Designing a minibinder against Phospholipase D from Pseudomonadota

The target is Phospholipase D from Pseudomonadota; the sequence shown may be one domain of it.

Target sequence: MSRIRIVSLAVALAISPACQAAPGVQVGFSPEGSARALVLKVIGEARHSIQILAYAFQAQDIMDALVEAKRRGAEVRVVVDKDRNTGKASRAAMDFVTRNGVELRTNDRFHLHHDKTIIVDGVTVQTGSFNFAPSAETKNSENVVVIRDMPEVAAQYRAHWQSRWDGGVPYRGR
Starting binder sequence, the first baseline: MFNWRRRRATPEDMKEAHEFAMEALKLLEEGGDPDKIMVLFEQVGDITDVMSDDDVARLLELIARELSGQ

This is the structural model for those sequences.
């Protein structure tokens, strides 16, 4: 009699909300440093997937974080603005991540591919003004918002990302 | 890992920044797409953000000479 009740309670506790992440909103700012820290933290937390929409794509610390996420076994896919990323710094960043197994496309279907968005594990979205470039880290006034553990919001961003990915051209690094 | 300060522009940095600036000014003169002009100037900024003030001044002098036909 008591053994059946104990097992039933243990199963219920094993299925309980402890397996569920809580939703939340975090913010960060530049040049004070909290935006950069939050961007790197969100990438560092990825376990399964990262999708990125980018304008300028250059910052080495962010590129290192993306390659490390790939090394951990996450799928990493990036769409960048074509014309904004023709300089040596951008090409070096794109070559580096693609050489290390990140999938990258360029998109020129709009006047500007101006999004600055990271989608992590299908449930977390980072967005705001922060280009993935050194000026956004230390010089510009920037804001970053992270919307954590909100799969309905993340799904809308993922559909938006998918439409830009589908219109992109694969980048061939050197 | 942090690249906050560059002490000296390479000849390649100067060439790249000059080329973006001249392309942007050409499009501006032609009445070209404002968004494309802005994108080119932003790429100048990517390079000058890591230059010393002296190297930025040298770049501006090179641009000015080219615009005046020197």
């Amino acid at each position: 009699m008591s053994r059946i009740r104990i097992v039933s309670l243990a199963v219920a506790l094993a299925i309980s909300p402890a397996c569920q992440a809580a939703p939340g909103v975090q913010v960060g700012f530049s040049p004070e440093g909290s935006a950069r820290a939050l961007v790197l933290k969100v990438i560092g937390e990825a376990r399964h997937s990262i999708q990125i929409l980018a304008y300028a794509f250059q910052a080495q610390d962010i590129m290192d974080a993306l390659v490390e996420a790939k090394r951990r076994g996450a799928e990493v896919r990036v769409v960048v603005d074509k014309d904004r990323n023709t300089g040596k710094a951008s090409r070096a960043a794109m070559d580096f991540v693609t050489r290390n197994g990140v999938e990258l496309r360029t998109n020129d279907r709009f006047h500007l591919h101006h999004d600055k968005t990271i989608i992590v594990d299908g449930v977390t979205v980072q967005t705001g003004s922060f280009n993935f470039a050194p000026s956004a880290e230390t010089k510009n006034s920037e804001n970053v918002v992270v919307i954590r553990d909100m799969p309905e919001v993340a799904a809308q961003y993922r559909a938006h990302w998918q439409s830009r990915w589908d219109g992109g051209v694969p980048y061939r690094g050197r | 890992m942090f690249n906050w300060r560059r002490r000296r522009a390479t000849p390649e940095d100067m060439k790249e920044a000059h080329e973006f600036a001249m392309e942007a000014l050409k499009l501006l003169e032609e009445g070209g797409d404002p968004d494309k002009i802005m994108v080119l100037f932003e790429q100048v900024g990517d390079i000058t953000d890591v230059m010393s003030d002296d190297d930025v001044a040298r770049l501006l002098e090179l641009i000015a000479r080219e615009l005046s036909g020197q």

Every structure and every outcome described here is computed by a model; none has been measured in an experiment.

1. The first design carries F2L/F20W. In the baseline, F2 sits in the binder's leading loop without a steady target contact, while F20, on helix 1, rests against the target's G87. The design is predicted to bind worse, and the baseline stays. W20 still meets G87, but the binder's W4 loses T138 and its E16 loses K88. The larger ring may fit only at the expense of these neighbors, though L2 changed at the same time.

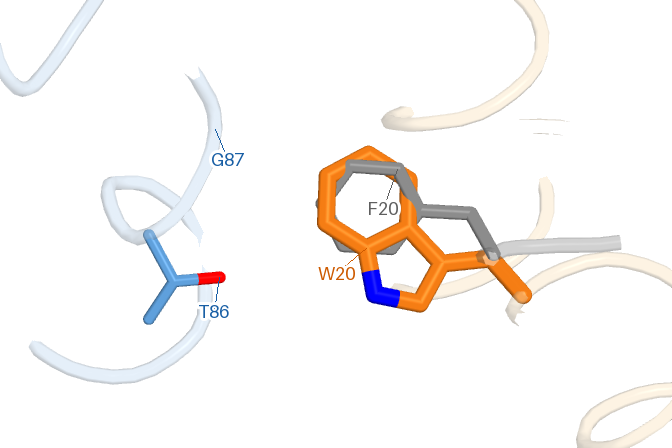
F20W, with the old side chain in gray, the new one in orange and the target's T86 and G87 in blue. In every panel, a dashed line is a polar contact in that particular model; the text goes by what most predictions agree on, which may be fewer bonds.

2. F2E/F20V puts a charge at the loop position that touches nothing and a smaller side chain at the helix 1 position that meets G87. Computed binding goes down, so the baseline is kept. E2 finds no partner, V20 no longer reaches G87, and Q43 on helix 2 loses its contact with R84 and its hydrogen bonds to the backbone of T86 and G87. Valine is probably too short to fill phenylalanine's place.

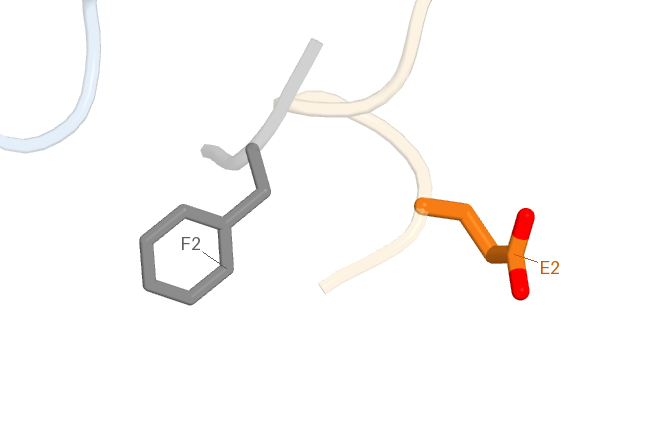
F2E, with the old binder laid onto the new pose; no target residue is close enough to be drawn.

3. This design combines F2G/M38F/V39A. M38 and V39 are neighbors on helix 2: the first covers the target's L112, the second lies against D83 and R84. The design scores far below the baseline, which is retained. The model no longer places the binder dependably, so there are no new contacts to read. Alanine offers less surface than valine, a possible part of the loss, but the three mutations can't be separated.

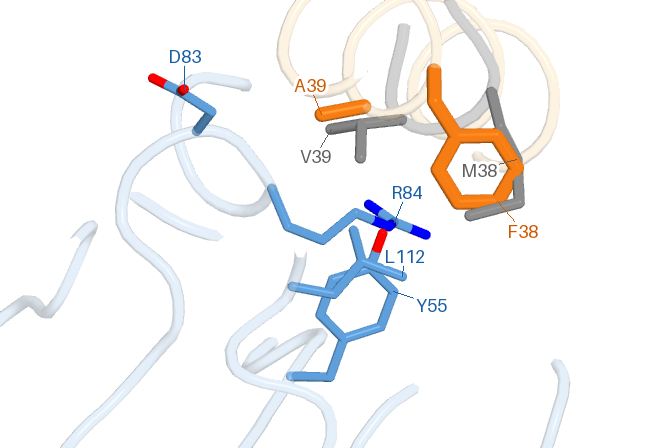
M38F and V39A, with the target's Y55, D83, R84 and L112.

4. E16K/E42D alters two acidic residues. E16, on helix 1, lies along K88 and hydrogen-bonds to its backbone; E42, on helix 2, hydrogen-bonds to Y55 and forms a salt bridge with R84. The modelled interaction gets much weaker, and the baseline remains. No reliable pose survives. K16 would bring a positive charge toward the target's K88, a likely source of repulsion, although the shorter D42 may contribute too.

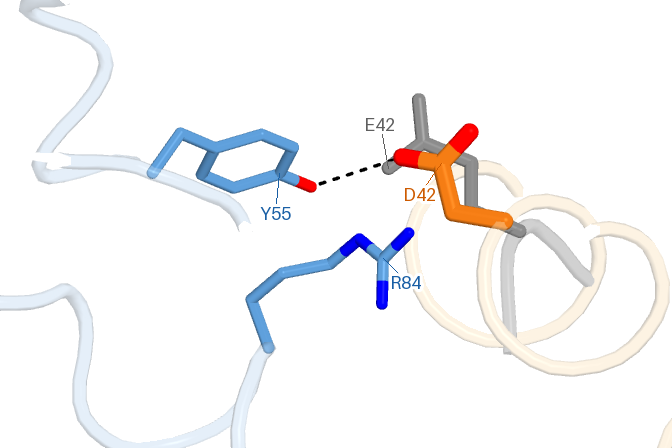
E42D, with the target's Y55 and R84.

5. F20L/V39A/D46E touches three contact positions: F20 against G87, V39 against D83 and R84, and D46, on helix 2, which hydrogen-bonds to Q58 and pairs with R84. It is a far poorer predicted binder, so nothing is carried forward. Its placement is too uncertain to show new contacts. E46 keeps the negative charge, so charge alone doesn't explain the drop; the two smaller nonpolar side chains may matter, but no variant isolates them.

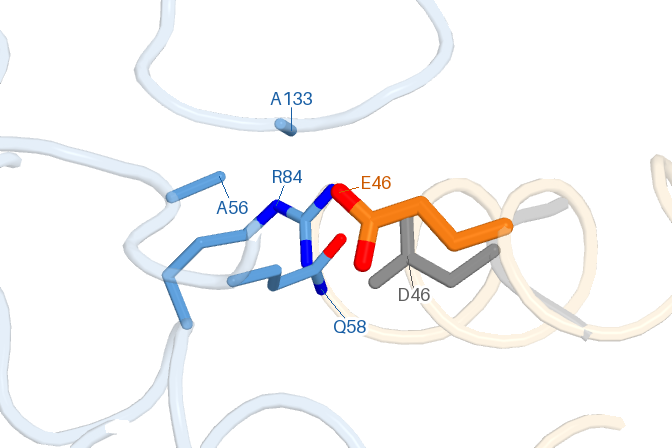
D46E laid onto the earlier design's pose, with the target's A56, Q58, R84 and A133.

6. F2A/E16R/E42R trims the idle loop residue and reverses the charge at two helix positions, E16 beside K88 and E42 beside R84 and Y55. The design is predicted to bind far worse than the baseline, which stands. Again the model settles on no trustworthy pose. The likely reason is electrostatic: both new arginines would face basic target residues where glutamates had been.

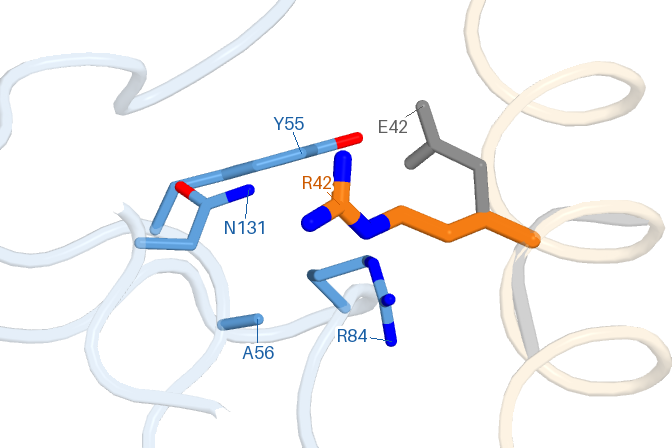
E42R laid onto the earlier design's pose, with the target's Y55, A56, R84 and N131.

7. Q43N/D46S changes two polar residues on helix 2. Q43's side chain hydrogen-bonds to T86 and to the backbone of D83, T86 and G87, and also lies against R84; D46 holds Q58 and R84. Computed binding drops sharply, and the baseline is unchanged. No dependable contacts can be listed. Asparagine is shorter than glutamine, and serine lacks the charge that pairs with R84, so either mutation could be costly.

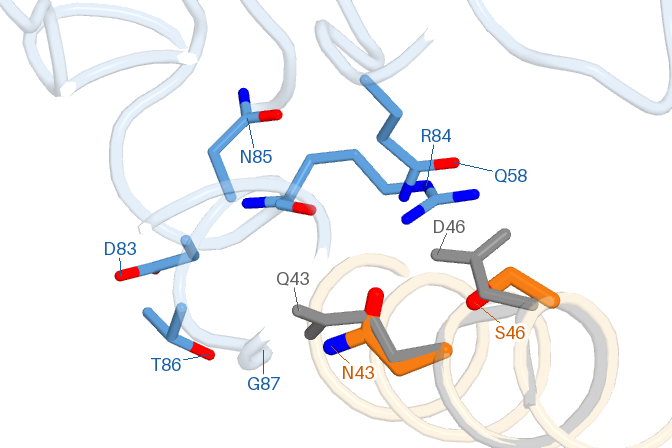
Q43N and D46S laid onto the earlier design's pose, with the target's Q58, D83, R84, N85, T86 and G87.

8. F2A/E12D pairs the loop position that touches nothing with E12 on helix 1, which lies against K88 and forms a salt bridge with it. The design scores about level with the baseline, which is not replaced. A2 still has no partner, and D12 keeps the salt bridge while losing the broader contact. Retaining the negative charge probably explains why so little changes.

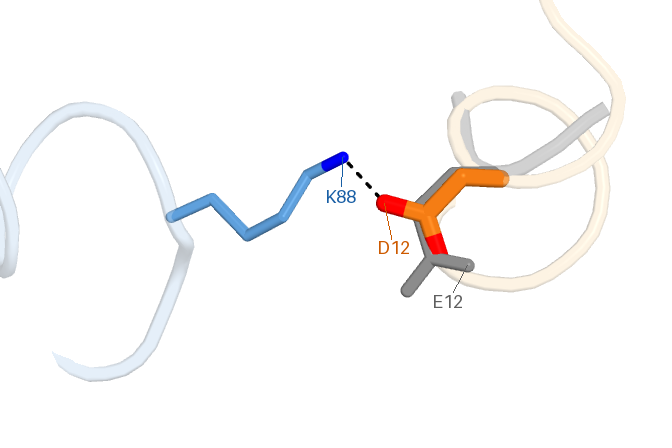
E12D, with the target's K88.

9. W4Y/D49F works on one patch of the target from two sides. W4, in the leading loop, touches T138; D49, on helix 2, lies against K139. This design is predicted to bind better and becomes the new baseline. Y4 now meets P134, E137 and T138 and hydrogen-bonds to E137, while F49 covers P134, S135 and K139. Tyrosine can combine ring contact with a polar group, which seems to suit this mixed surface, but the gain belongs to the pair.

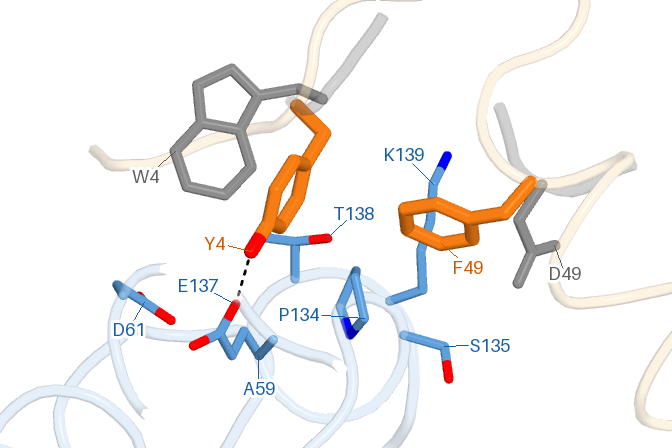
W4Y and D49F, with the target's A59, D61, P134, S135, E137, T138 and K139.

10. F2Y/I47V starts from that new baseline, in which F2 has come to rest on R36 and T138. I47, on helix 2, has no steady target contact. The modelled interaction gets far weaker, and the baseline holds. The binder's position can't be trusted, so Y2's surroundings are unknown. Both mutations are mild in size and polarity, and the contacts don't explain so large a loss.

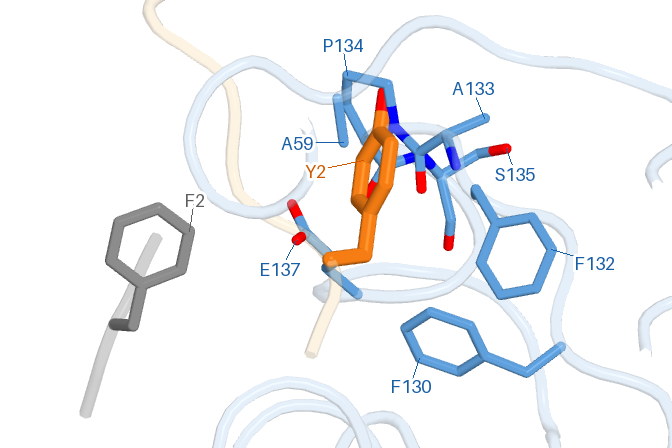
F2Y laid onto the earlier design's pose, with the target's A59, F130, F132, A133, P134, S135 and E137.

11. F2Y/E19G repeats the loop mutation with a different partner: E19, on helix 1, which touches no target residue. The result is a poorer predicted binder, and the baseline stays. Y2 swings to Q60 and D61 and hydrogen-bonds to D64, giving up R36 and T138, while Y4 loses its contact with E137. Glycine generally makes a helix more flexible, which may contribute, but this design can't separate that from the tyrosine.

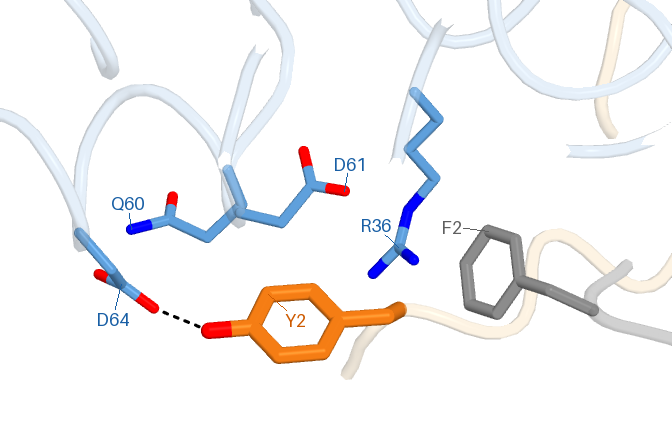
F2Y, with the old binder laid onto the new pose and the target's R36, Q60, D61 and D64.

12. F2Y/H18V/V50F keeps the loop tyrosine and adds two helix mutations. F2 touches R36 and T138; H18, on helix 1, and V50, on helix 2, have no steady target contact. Computed binding goes up, and all three mutations enter the baseline. Y2 holds R36 and T138, V18 remains without a partner, and F50 gains contact with P134. An aromatic ring against proline is a plausible source of the gain, though credit can't be divided.

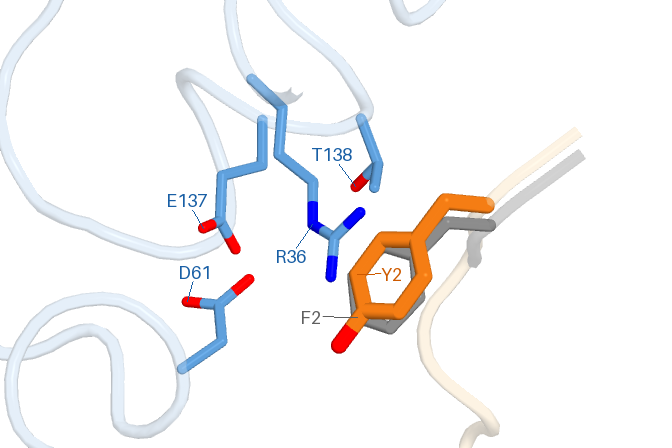
F2Y, with the target's R36, D61, E137 and T138.

13. Y4Q/E16Q/F20M replaces three contact residues: Y4 on P134, E137 and T138; E16 on K88; and F20 on G87. The design falls far below the baseline, which is kept. Q4 has no steady contact, and Q16 and M20 only graze their old partners. Y2 also loses R36, V39 loses D83 and Q43 loses R84. Losing two aromatic rings and a negative charge together plausibly weakens the whole interface.

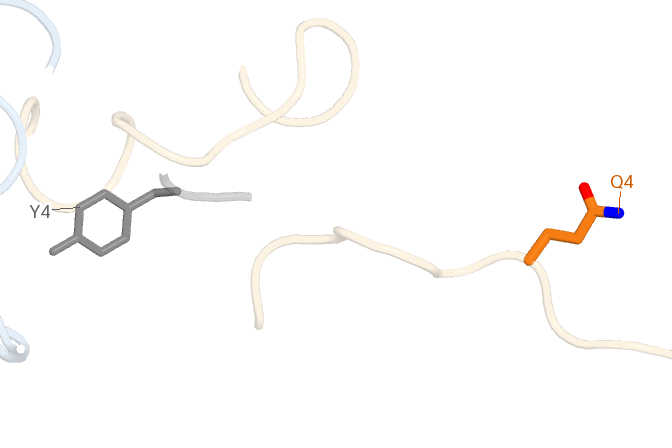
Y4Q, with the old binder laid onto the new pose; no target residue is close enough to be drawn.

14. E19G/V39G places glycine at a helix 1 position without target contact and at V39, which lies against D83 and R84. The design is predicted to bind worse, leaving the baseline in place. G39 makes only slight contact with Y55 and R84, and E42 no longer lies along R84, although D35 gains L112. The missing valine side chain likely accounts for some of the loss; added helix flexibility is another possibility.

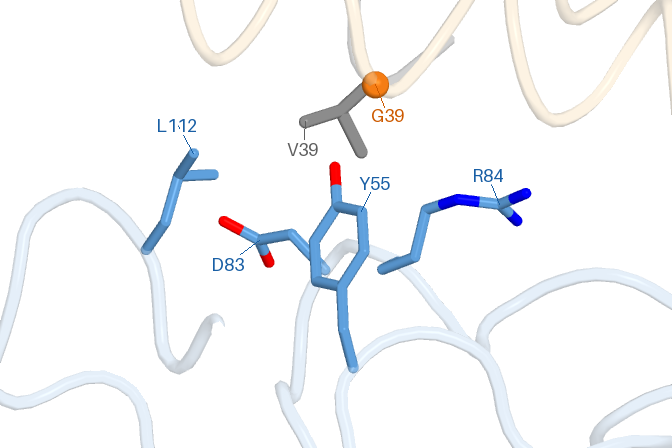
V39G, with the target's Y55, D83, R84 and L112.

15. E16Q/V39E removes a charge beside K88 and introduces one where V39 meets D83 and R84. It is a far poorer predicted binder, and the baseline survives. No reliable arrangement emerges. E39 could be attracted to R84 but repelled by D83, and it replaces a nonpolar side chain; the neutral Q16 may also cost binding, so the cause stays shared.

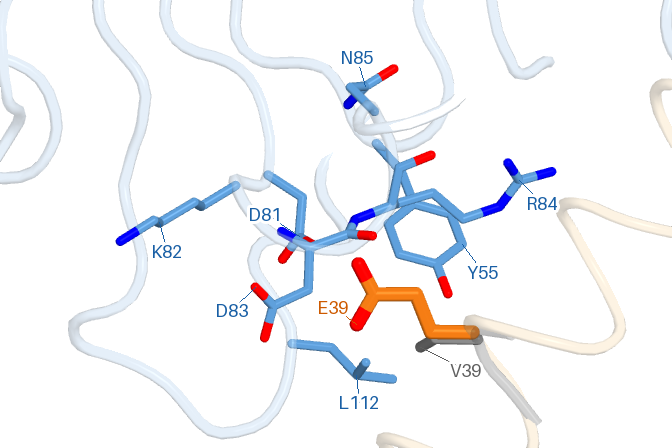
V39E laid onto the earlier design's pose, with the target's Y55, D81, K82, D83, R84, N85 and L112.

16. Y2F/Y4R returns phenylalanine to position 2, where Y2 touches R36 and T138, and puts arginine in place of Y4, which meets P134, E137 and T138. The design scores below the baseline, which is retained. F2 has no steady contact, and R4 lies close to K139. The two positive charges probably repel. Since F2 reached R36 and T138 in an earlier baseline, its loss here may not stem from phenylalanine itself.

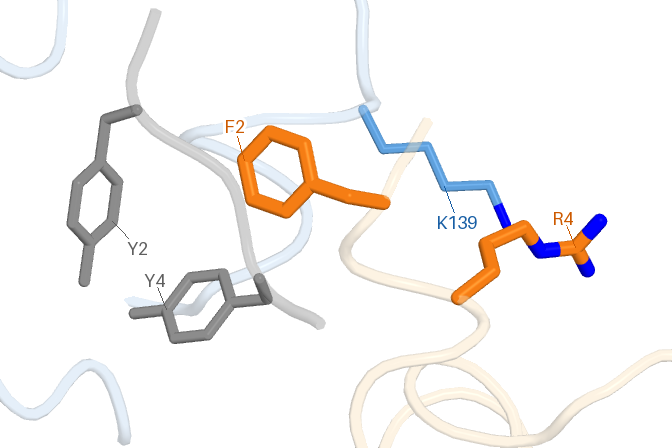
Y2F and Y4R, with the old binder laid onto the new pose and the target's K139.

17. R8P/E23K lies away from the interface: R8 is in the leading loop and E23 on helix 1, and neither has a steady target contact. The modelled interaction gets stronger, and both mutations join the baseline. P8 and K23 still touch no target residue, so contacts don't explain the gain. Proline's rigidity might steady the loop, but that is only a possibility, and the pair is never split.

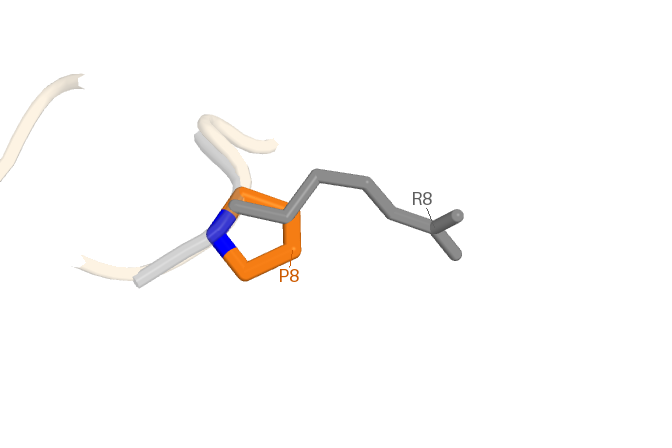
R8P; no target residue is close enough to be drawn.

This last baseline is the best design overall, and is predicted to bind far better than the start. It carries F2Y/W4Y/R8P/H18V/E23K/D49F/V50F.

Final binder sequence: MYNYRRRPATPEDMKEAVEFAMKALKLLEEGGDPDKIMVLFEQVGDITFFMSDDDVARLLELIARELSGQ

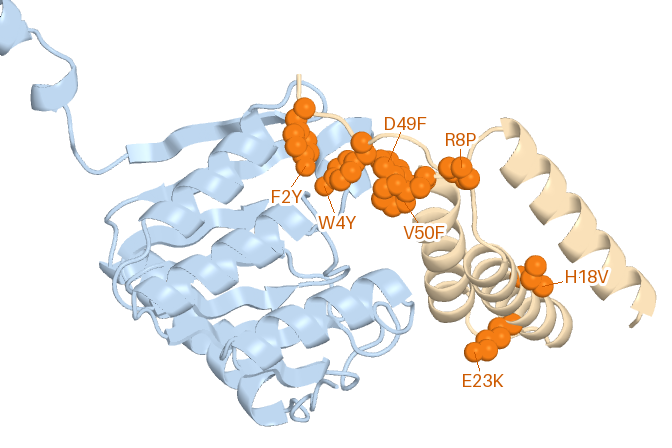
The whole final complex, with the target in pale blue, the binder in pale orange and the side chains that differ from the start as orange spheres.

What this target wants from a binder, as far as the predictions show, is an aromatic patch beside a polar, largely acidic one. Around R36, P134, S135, E137, T138 and K139, they favor tyrosine at binder positions 2 and 4 and phenylalanine at 49 and 50. Tyrosine at 2 is less certain, since its outcome varies with its companions. Arginine or glutamine at 4 is best avoided.

Near K88 and R84, the predictions favor keeping glutamate at 16 and 42 and aspartate at 46. Lysine, arginine and glutamine at 16 all appear in much weaker designs, always alongside other mutations. Position 12 tolerates aspartate in place of glutamate. Q43 is worth keeping for its hydrogen bonds around D83, T86 and G87.

Phenylalanine at 20 suits G87 better than any replacement tried, larger or smaller, and valine at 39 outperforms alanine, glycine and glutamate, though none was tested alone. M38 covers L112, and its one replacement came in a failed group. Residues away from the target matter too: the changes at 8 and 23 help as a pair for reasons the contacts don't reveal.